Engineer: This site on recombination endonuclease VII is crowded with arginines and histidines, with a few nonpolar side chains among them. How does a small helical protein cover such a surface and pay for the water it displaces?

The target sequence is MSAERRCKDCPTDRPQRPAPHPGPRCHTHHRAKRRADATRAHARRVETVYGITGDDYDRLYAAQGGVCAICQRATGKARRLAVDHNHDTGDVRGLLCGPCNHILIGRWPRDALARAVTYLDHPPAAQTLNQPRTDPT

The starting minibinder, 69 residues long, is MTFEEFKEMAEELMADEEPTEEAYEELSDEADKLIDELLAAGKPILYMSAFDIFERAEEITFDRLERLQ

Predicted starting complex, target first:
């Protein structure tokens, strides 16, 4: 172990942390660098596969208010939003968090999603059990 | 590697509850190679599928790596 190897990304106005990983960074900045590299690689792959640029991604992100287009909660700050696309045409649809992209959109066909909205509006229990409907939409 | 071998490699990484950064780096390198090969071969269904598989594996792996910190 090497206590003398110091992180190059730590602020210079205070003691710099050790760099125990391969390369010149402490654990904190090693992780940050890896995330930045993964983000850049993702953008390159999106451009290669779908022909949209990092600027296109940023424009979509801003147009969606900085959140997943479906759940409207996931900001993509901890994990970047996925670029969703039409599998038949290759066209980009928008940016989704992992669960919305892989579990919701990727697992359920459009008709099932439409039925889920209808179910919430008109649950079978409301009519079958003669319950007054009080659920706000 | 082949698309099927890549898929198996990604599935193994996604099943690993204690992944390493080295395993992620290996999958990432293989994804780049496979996507480039399939793009050059004009096989869009396969390179789109490879990217989708890698993206899911990456998300799961980083989520776990953060928890192990």
């Amino acid at each position: 172990m090497s206590a003398e190897r110091r992180c190059k990304d730590c602020p210079t106005d205070r003691p710099q942390r050790p760099a125990p990983h391969p390369g010149p960074r402490c654990h904190t900045h090693h992780r940050a660098k890896r995330r930045a590299d993964a983000t850049r690689a993702h953008a390159r792959r999106v451009e290669t596969v779908y022909g949209i640029t990092g600027d296109d991604y940023d424009r979509l992100y801003a147009a969606q208010g900085g959140v997943c287009a479906i759940c409207q909660r996931a900001t993509g700050k901890a994990r970047r939003l996925a670029v969703d696309h039409n599998h038949d045409t290759g066209d980009v649809r928008g940016l989704l968090c992992g669960p919305c992209n892989h579990i919701l959109i990727g697992r359920w066909p459009r008709d099932a999603l439409a039925r889920a909205v209808t179910y919430l509006d008109h649950p079978p229990a409301a009519q079958t059990l003669n319950q007054p409907r009080t659920d706000p939409t | 590697m082949t698309f099927e071998e890549f898929k198996e490699m990604a599935e193994e990484l996604m099943a690993d509850e204690e992944p390493t950064e080295e395993a992620y780096e290996e999958l990432s390198d293989e994804a780049d190679k496979l996507i480039d090969e399939l793009l050059a071969a004009g096989k869009p269904i396969l390179y789109m599928s490879a990217f989708d598989i890698f993206e899911r594996a990456e998300e799961i792996t980083f989520d776990r790596l953060e928890r192990l910190q």

Analyst: Every structure and binding outcome here is computed, not measured. Each variant is compared with the reference, the best design so far. Initially that is the starting binder, which cannot be placed reliably on the target.

Engineer: Then binder Glu25, in helix 2, and Met48, in helix 3, have no known partners. Is Glu25→Phe + Met48→Tyr expected to increase affinity?

Analyst: No, a decrease is expected. The placement stays uncertain, and neither substitution can be blamed individually.

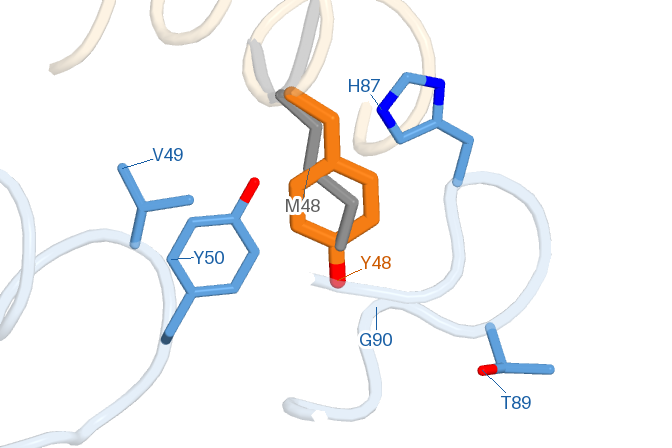
Met48→Tyr, with the old side chain gray, the new one orange, and target residues including Val49, Tyr50 and His87 blue. Throughout, dashed lines are the polar contacts of just the one model drawn; some don't hold up in repeat predictions, and the text doesn't count them.

Engineer: Might Ile35→Leu, at a helix 2 position whose contacts are also unknown, bind more poorly?

Analyst: Yes, poorer binding is expected. Leucine only moves a branch point, but without a dependable structure the loss goes unexplained.

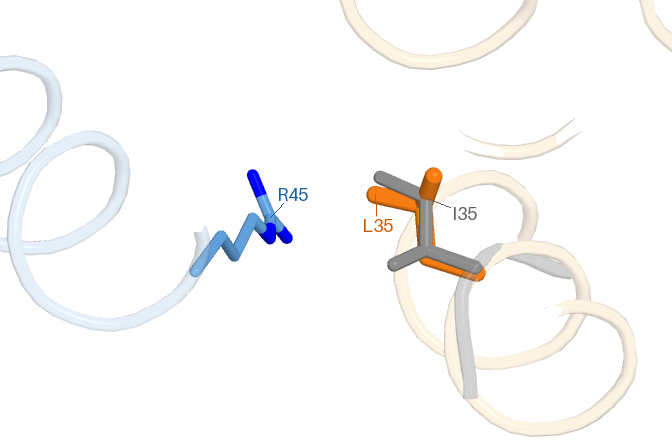
Ile35→Leu near target Arg45, with the old binder laid onto the new pose.

Engineer: Binder Pro44, in helix 3, has no assignable contacts either. Does Pro44→Arg enhance binding?

Analyst: Yes, it is predicted to, and it becomes the reference. The binder now has a defined placement, with its arginine hydrogen bonding to the backbone of target Thr89. That bond may help, as may removing proline's constraint on the helix.

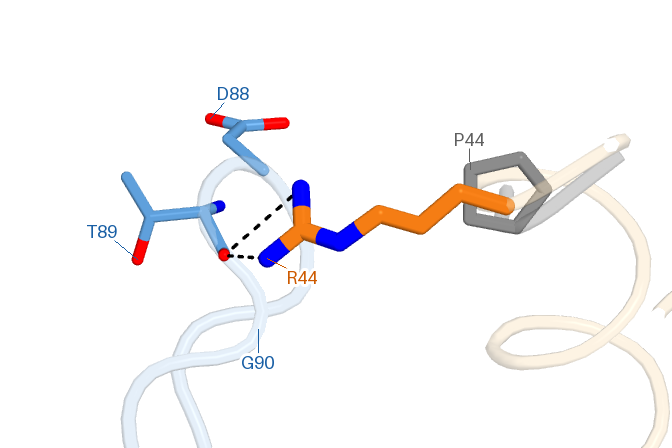
Pro44→Arg beside target Asp88, Thr89 and Gly90.

Engineer: In this reference, binder Glu25 makes no consistent contact. Is Glu25→Asp expected to raise affinity?

Analyst: No, it should lower it, and the placement becomes doubtful again. No lost contact explains this, though aspartate's weaker preference for helices might.

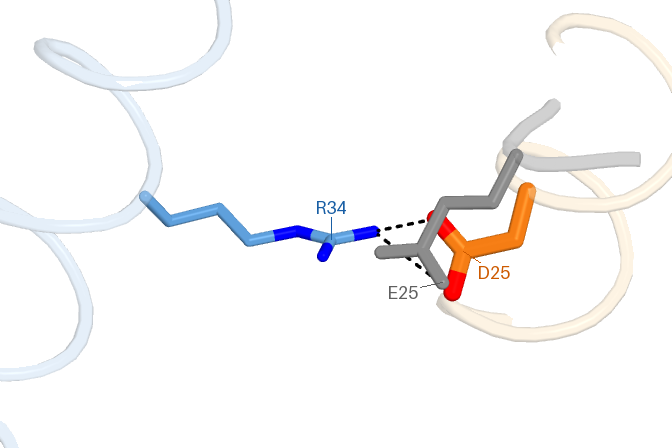
Glu25→Asp shown with target Arg34.

Engineer: Binder Tyr47, in helix 3, rests against target Val49. Might Tyr47→Ala weaken binding?

Analyst: No, it should bind far better, so it is carried forward. Alanine only grazes that valine, while binder Arg44 gains a hydrogen bond to the valine's backbone. The bulky ring may have been obstructing a closer fit.

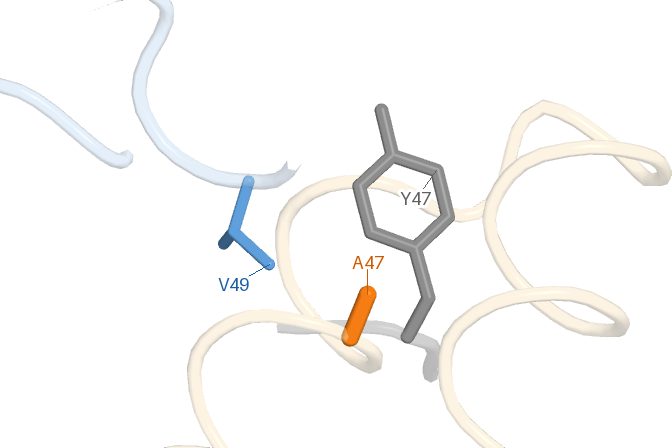
Tyr47→Ala next to target Val49.

Engineer: Binder Asp32, in helix 2, forms salt bridges with target Arg44 and Arg45. Does Asp32→Leu improve binding?

Analyst: No, predicted binding falls sharply, and no reliable complex emerges. Leucine cannot balance those neighboring positive charges, which suggests that the salt bridges help anchor helix 2.

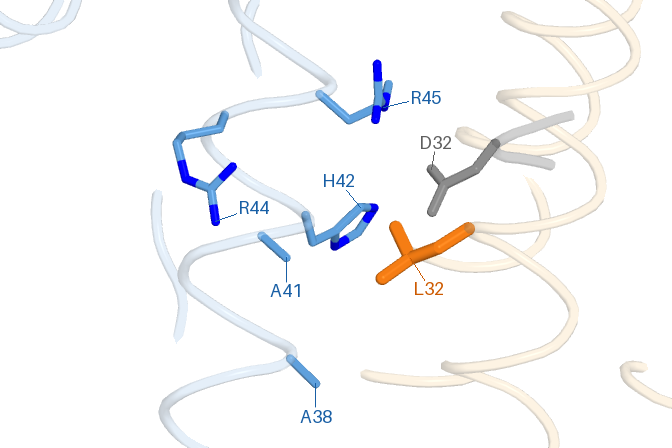
Asp32→Leu among target residues including His42, Arg44 and Arg45.

Engineer: Binder Phe51, in helix 3, nestles among target His42, Arg45, Val46, Val49 and Tyr50. Is higher affinity expected from Phe51→Val?

Analyst: No, a large decrease is expected. Valine reaches only target Arg45 and Val49, and binder Leu39 loses contact with target Thr48. Binder Arg56 no longer sits near the like charge of target Arg107, but any relief seems outweighed by leaving the pocket underfilled.

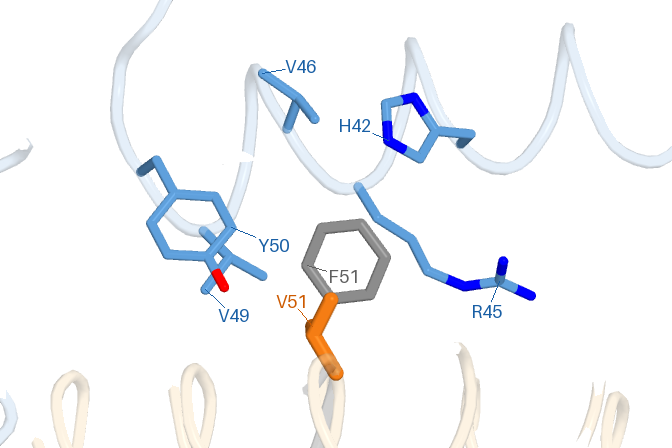
Phe51→Val amid target His42, Arg45, Val46, Val49 and Tyr50.

Engineer: Binder Glu21, in helix 2, lies against target His30 and Arg34, hydrogen bonding to the first and forming a salt bridge with the second. Binder Ser49, in helix 3, just brushes target His87. Might Glu21→Asp + Ser49→Asp bind more poorly?

Analyst: No, it should bind better, and both substitutions join the reference. Binder Asp21 keeps the hydrogen bond and salt bridge, though it no longer lies along the arginine. Binder Asp49 hydrogen bonds to target His85 and His87. Those new bonds are a plausible cause, but the two substitutions' effects cannot be separated.

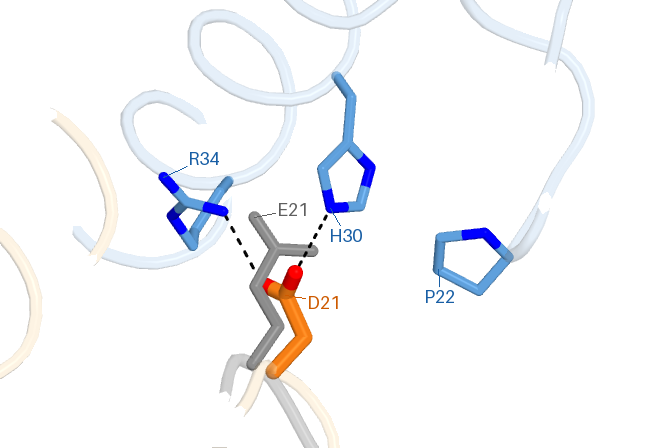
Glu21→Asp with target Pro22, His30 and Arg34.

Engineer: Binder Ile45, in helix 3, leans on the target loop at Thr89 and Gly90. Does Ile45→Ala enhance binding?

Analyst: No, it reduces modelled binding. Alanine loses hold of the loop, binder Met48 leaves target Gly90, and binder Asp49 loses its histidine bonds. Isoleucine probably helps seat this whole stretch.

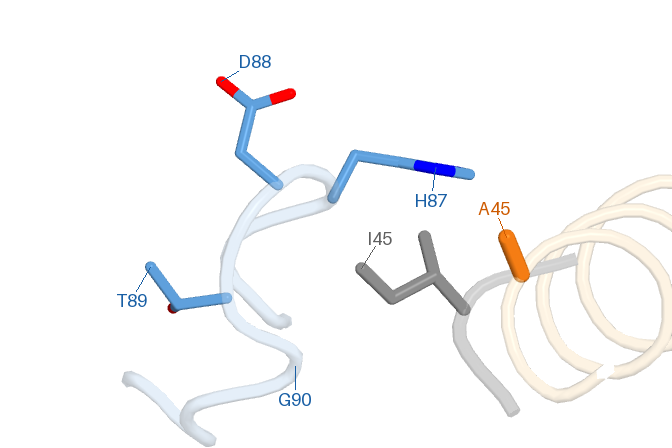
Ile45→Ala by the target loop from His87 to Gly90.

Engineer: Binder Arg44 now hydrogen bonds to the backbone of target Val49 and Tyr50. Is the reversal, Arg44→Pro, expected to increase affinity?

Analyst: No, little change is expected, and the reference keeps arginine. Proline makes no lasting contact, but binder Ile35 meets target Val49, and binder Glu66 gains a backbone hydrogen bond with target Arg31. Arginine's earlier advantage apparently depends on context, perhaps fading once other positions hold the binder in place.

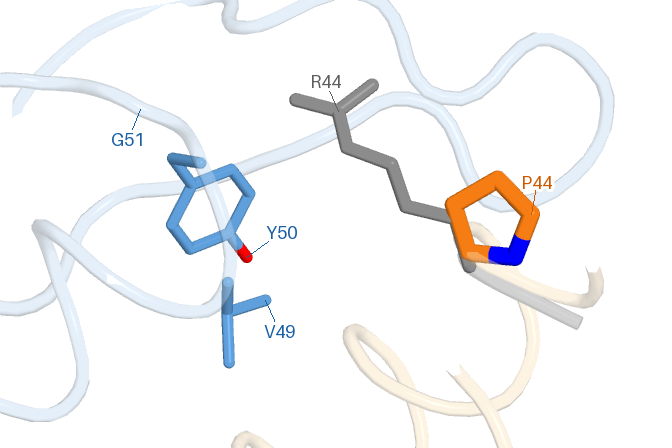
Arg44→Pro near target Val49, Tyr50 and Gly51.

Engineer: Binder Asp52, in helix 3, touches target His102. Might Asp52→Gln make binding poorer?

Analyst: No, binding should be similar, so the reference stands. Glutamine keeps that contact, touches target His85 and hydrogen bonds to target His87 and Asn101. Binder Glu66 again gains its backbone bond. The added bonds may merely repay the cost of stripping water from polar groups.

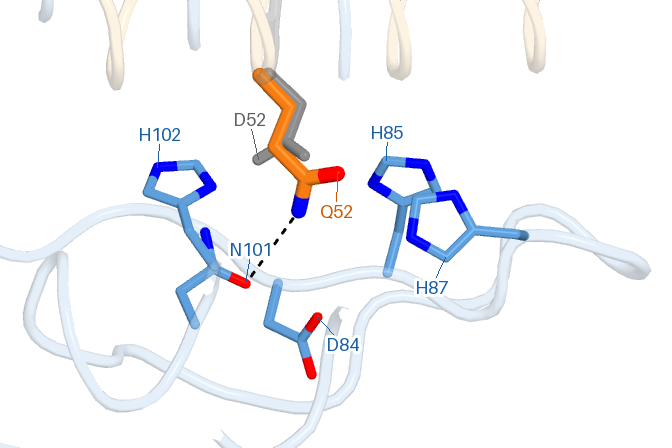
Asp52→Gln with target residues including His85, His87, Asn101 and His102.

Engineer: Binder Phe51 occupies its pocket, while Glu66, late in helix 3, touches target Arg31 and pairs with target Arg35. Does Phe51→Asp + Glu66→Met strengthen binding?

Analyst: No, computed binding is far weaker, and the placement is unreliable. Putting a charge in the pocket and removing a salt bridge could both hurt, but this pair cannot apportion the loss.

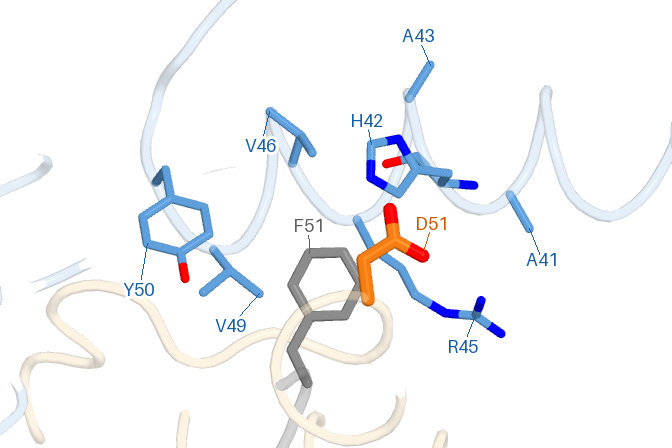
Phe51→Asp laid onto the earlier design's pose, near target His42, Arg45, Val46, Val49 and Tyr50.

Engineer: Binder Ala47 skims target Val49, and binder Glu58, also in helix 3, forms a salt bridge with target Arg79. Is Ala47→Glu + Glu58→Asn expected to raise affinity?

Analyst: No, a steep drop is expected, with no trustworthy structure. Glutamate may crowd a spot where alanine outperforms tyrosine, and asparagine gives up a charge pair. Either or both could be responsible.

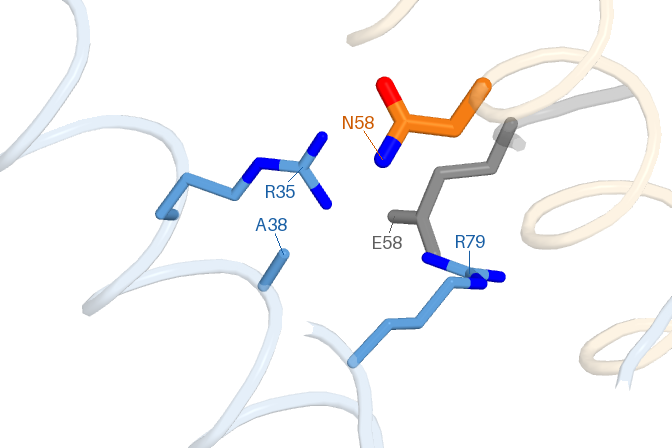
Glu58→Asn laid onto the earlier design's pose, with target Arg35, Ala38 and Arg79.

Engineer: Binder Phe54, in helix 3, lies against target Arg45. Might Phe54→Trp bind less well?

Analyst: Yes, much poorer binding is expected. Tryptophan finds no stable contact, although binder Glu55 now presses against target His42. The larger ring probably cannot fit where phenylalanine does, despite their shared aromatic character.

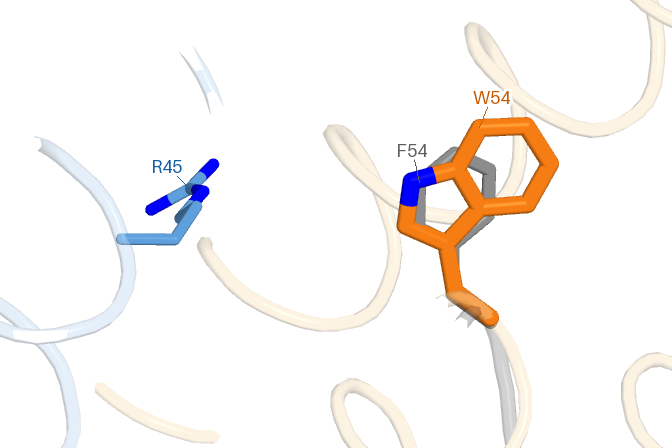
Phe54→Trp beside target Arg45.

Engineer: Further along helix 3, binder Phe62 covers target Arg34, Arg35 and Ala38. Does Phe62→Asp enhance binding?

Analyst: No, it greatly reduces predicted binding, even though aspartate forms salt bridges with target Arg34, Arg35 and Arg79. Binder Tyr24, Glu25 and Asp32 gain contacts, but binder Asp21 loses its bond to target His30, and binder Ser28 and Phe54 let go of target Arg45. Arginines offer carbon chains and flat faces as well as charge, and a ring seems to suit them better here.

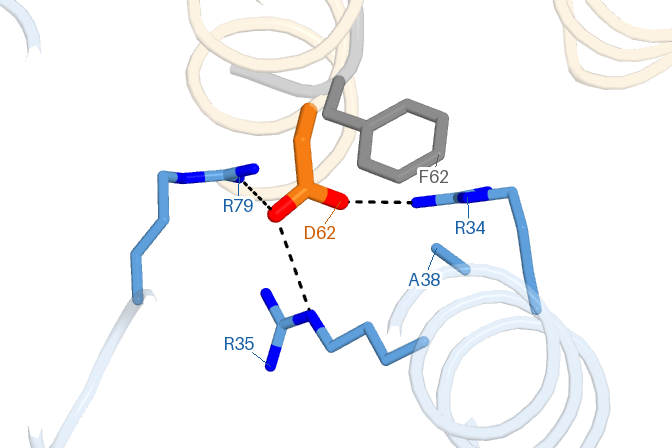
Phe62→Asp among target Arg34, Arg35, Ala38 and Arg79.

Engineer: Back at the pocket around target Val46 and Tyr50, is Phe51→Asp alone expected to increase affinity?

Analyst: No, a large decrease is expected, and the binder has no dependable placement. This substitution is thus sufficient without any change at binder Glu66. Together with the valine result, it suggests that the pocket needs a large nonpolar side chain.

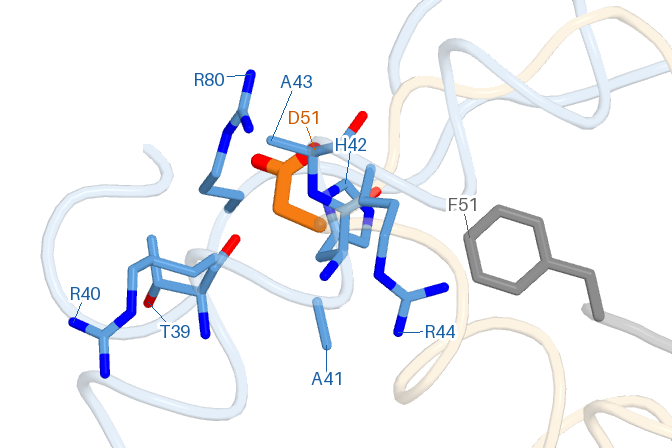
Phe51→Asp laid onto the earlier design's pose, with target residues including Ala41, His42 and Arg44.

Engineer: Might Phe62→Glu, replacing the ring on target Arg34, Arg35 and Ala38 with a longer acid, bind more poorly than the reference?

Analyst: Yes, far poorer binding is expected. Glutamate makes only glancing contact with target Arg34, Arg35 and Arg79. Binder Asp21 trades its bond to target His30 for target Arg31, binder Tyr24 meets target Arg34 as binder Leu65 leaves it, and binder Ser28 loses its bond. Neither acid appears able to replace the ring's packing.

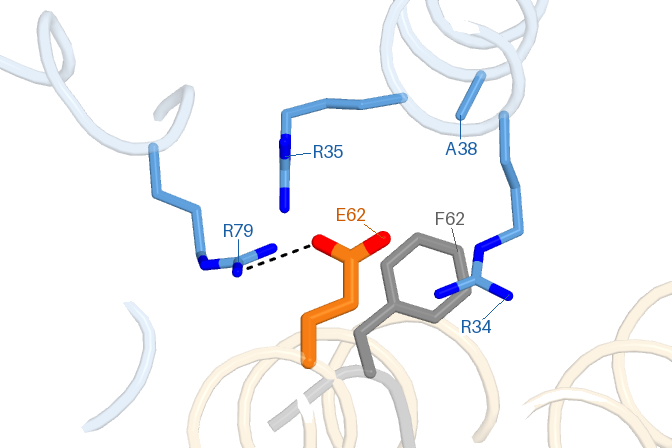
Phe62→Glu with target Arg34, Arg35, Ala38 and Arg79.

Engineer: Binder Glu55, in helix 3, hydrogen bonds to target His42. Does Glu55→Asp improve binding?

Analyst: No, predicted binding is essentially unaltered, so glutamate stays. Aspartate makes a backbone hydrogen bond with target Arg79 and salt bridges with target Arg79 and Arg80, and binder Glu58 also pairs with the latter. This looks like an even exchange of polar partners.

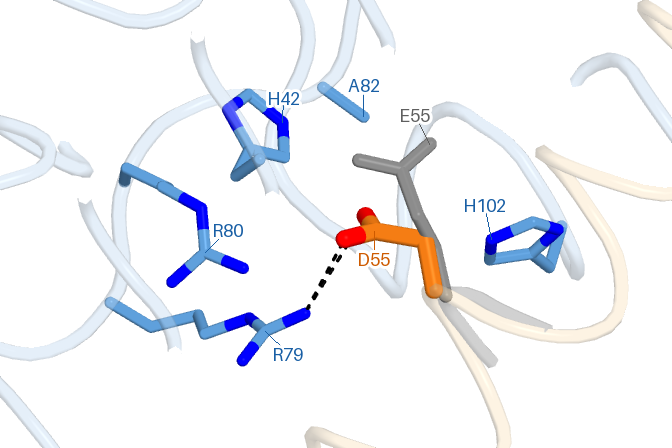
Glu55→Asp near target residues including His42, Arg79 and Arg80.

Engineer: Which design ranks best overall?

Analyst: The one carrying Glu21→Asp + Pro44→Arg + Tyr47→Ala + Ser49→Asp. It is predicted to bind far better than the start, with a confidently modelled interface.

Its sequence is MTFEEFKEMAEELMADEEPTDEAYEELSDEADKLIDELLAAGKRILAMDAFDIFERAEEITFDRLERLQ

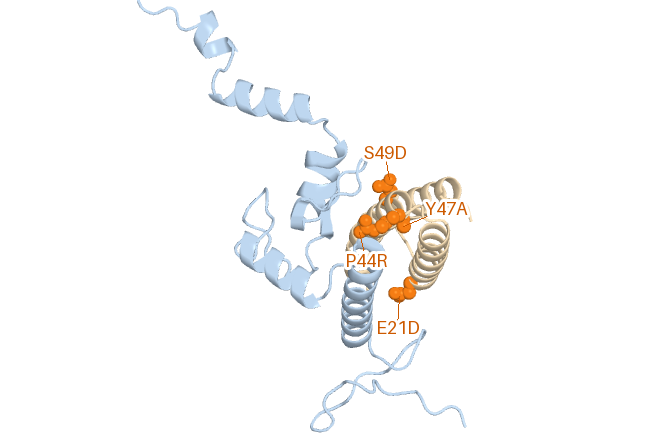
The final complex, with the target pale blue, the binder pale orange, and side chains that differ from the start as orange spheres.

Engineer: What does this target want from a binder?

Analyst: The predictions favor a row of phenylalanines on binder helix 3: Phe51 in the pocket around target Val46 and Tyr50, Phe54 against target Arg45, and Phe62 over target Arg34 and Arg35. Nearby, they favor binder Ile45 against the target loop and a small residue at binder position 47.

Around that core they favor acids: binder Asp32 facing target Arg44 and Arg45, and, judged only as a pair, binder Asp21 and Asp49 bonding to target histidines. Binder positions 44, 52 and 55 tolerate the alternatives tried in the best design. The predictions argue against shrinking binder residues 45 or 51, enlarging 54, removing the charge at 32, or trading the rings at 51 and 62 for acids, however positive the surrounding surface looks.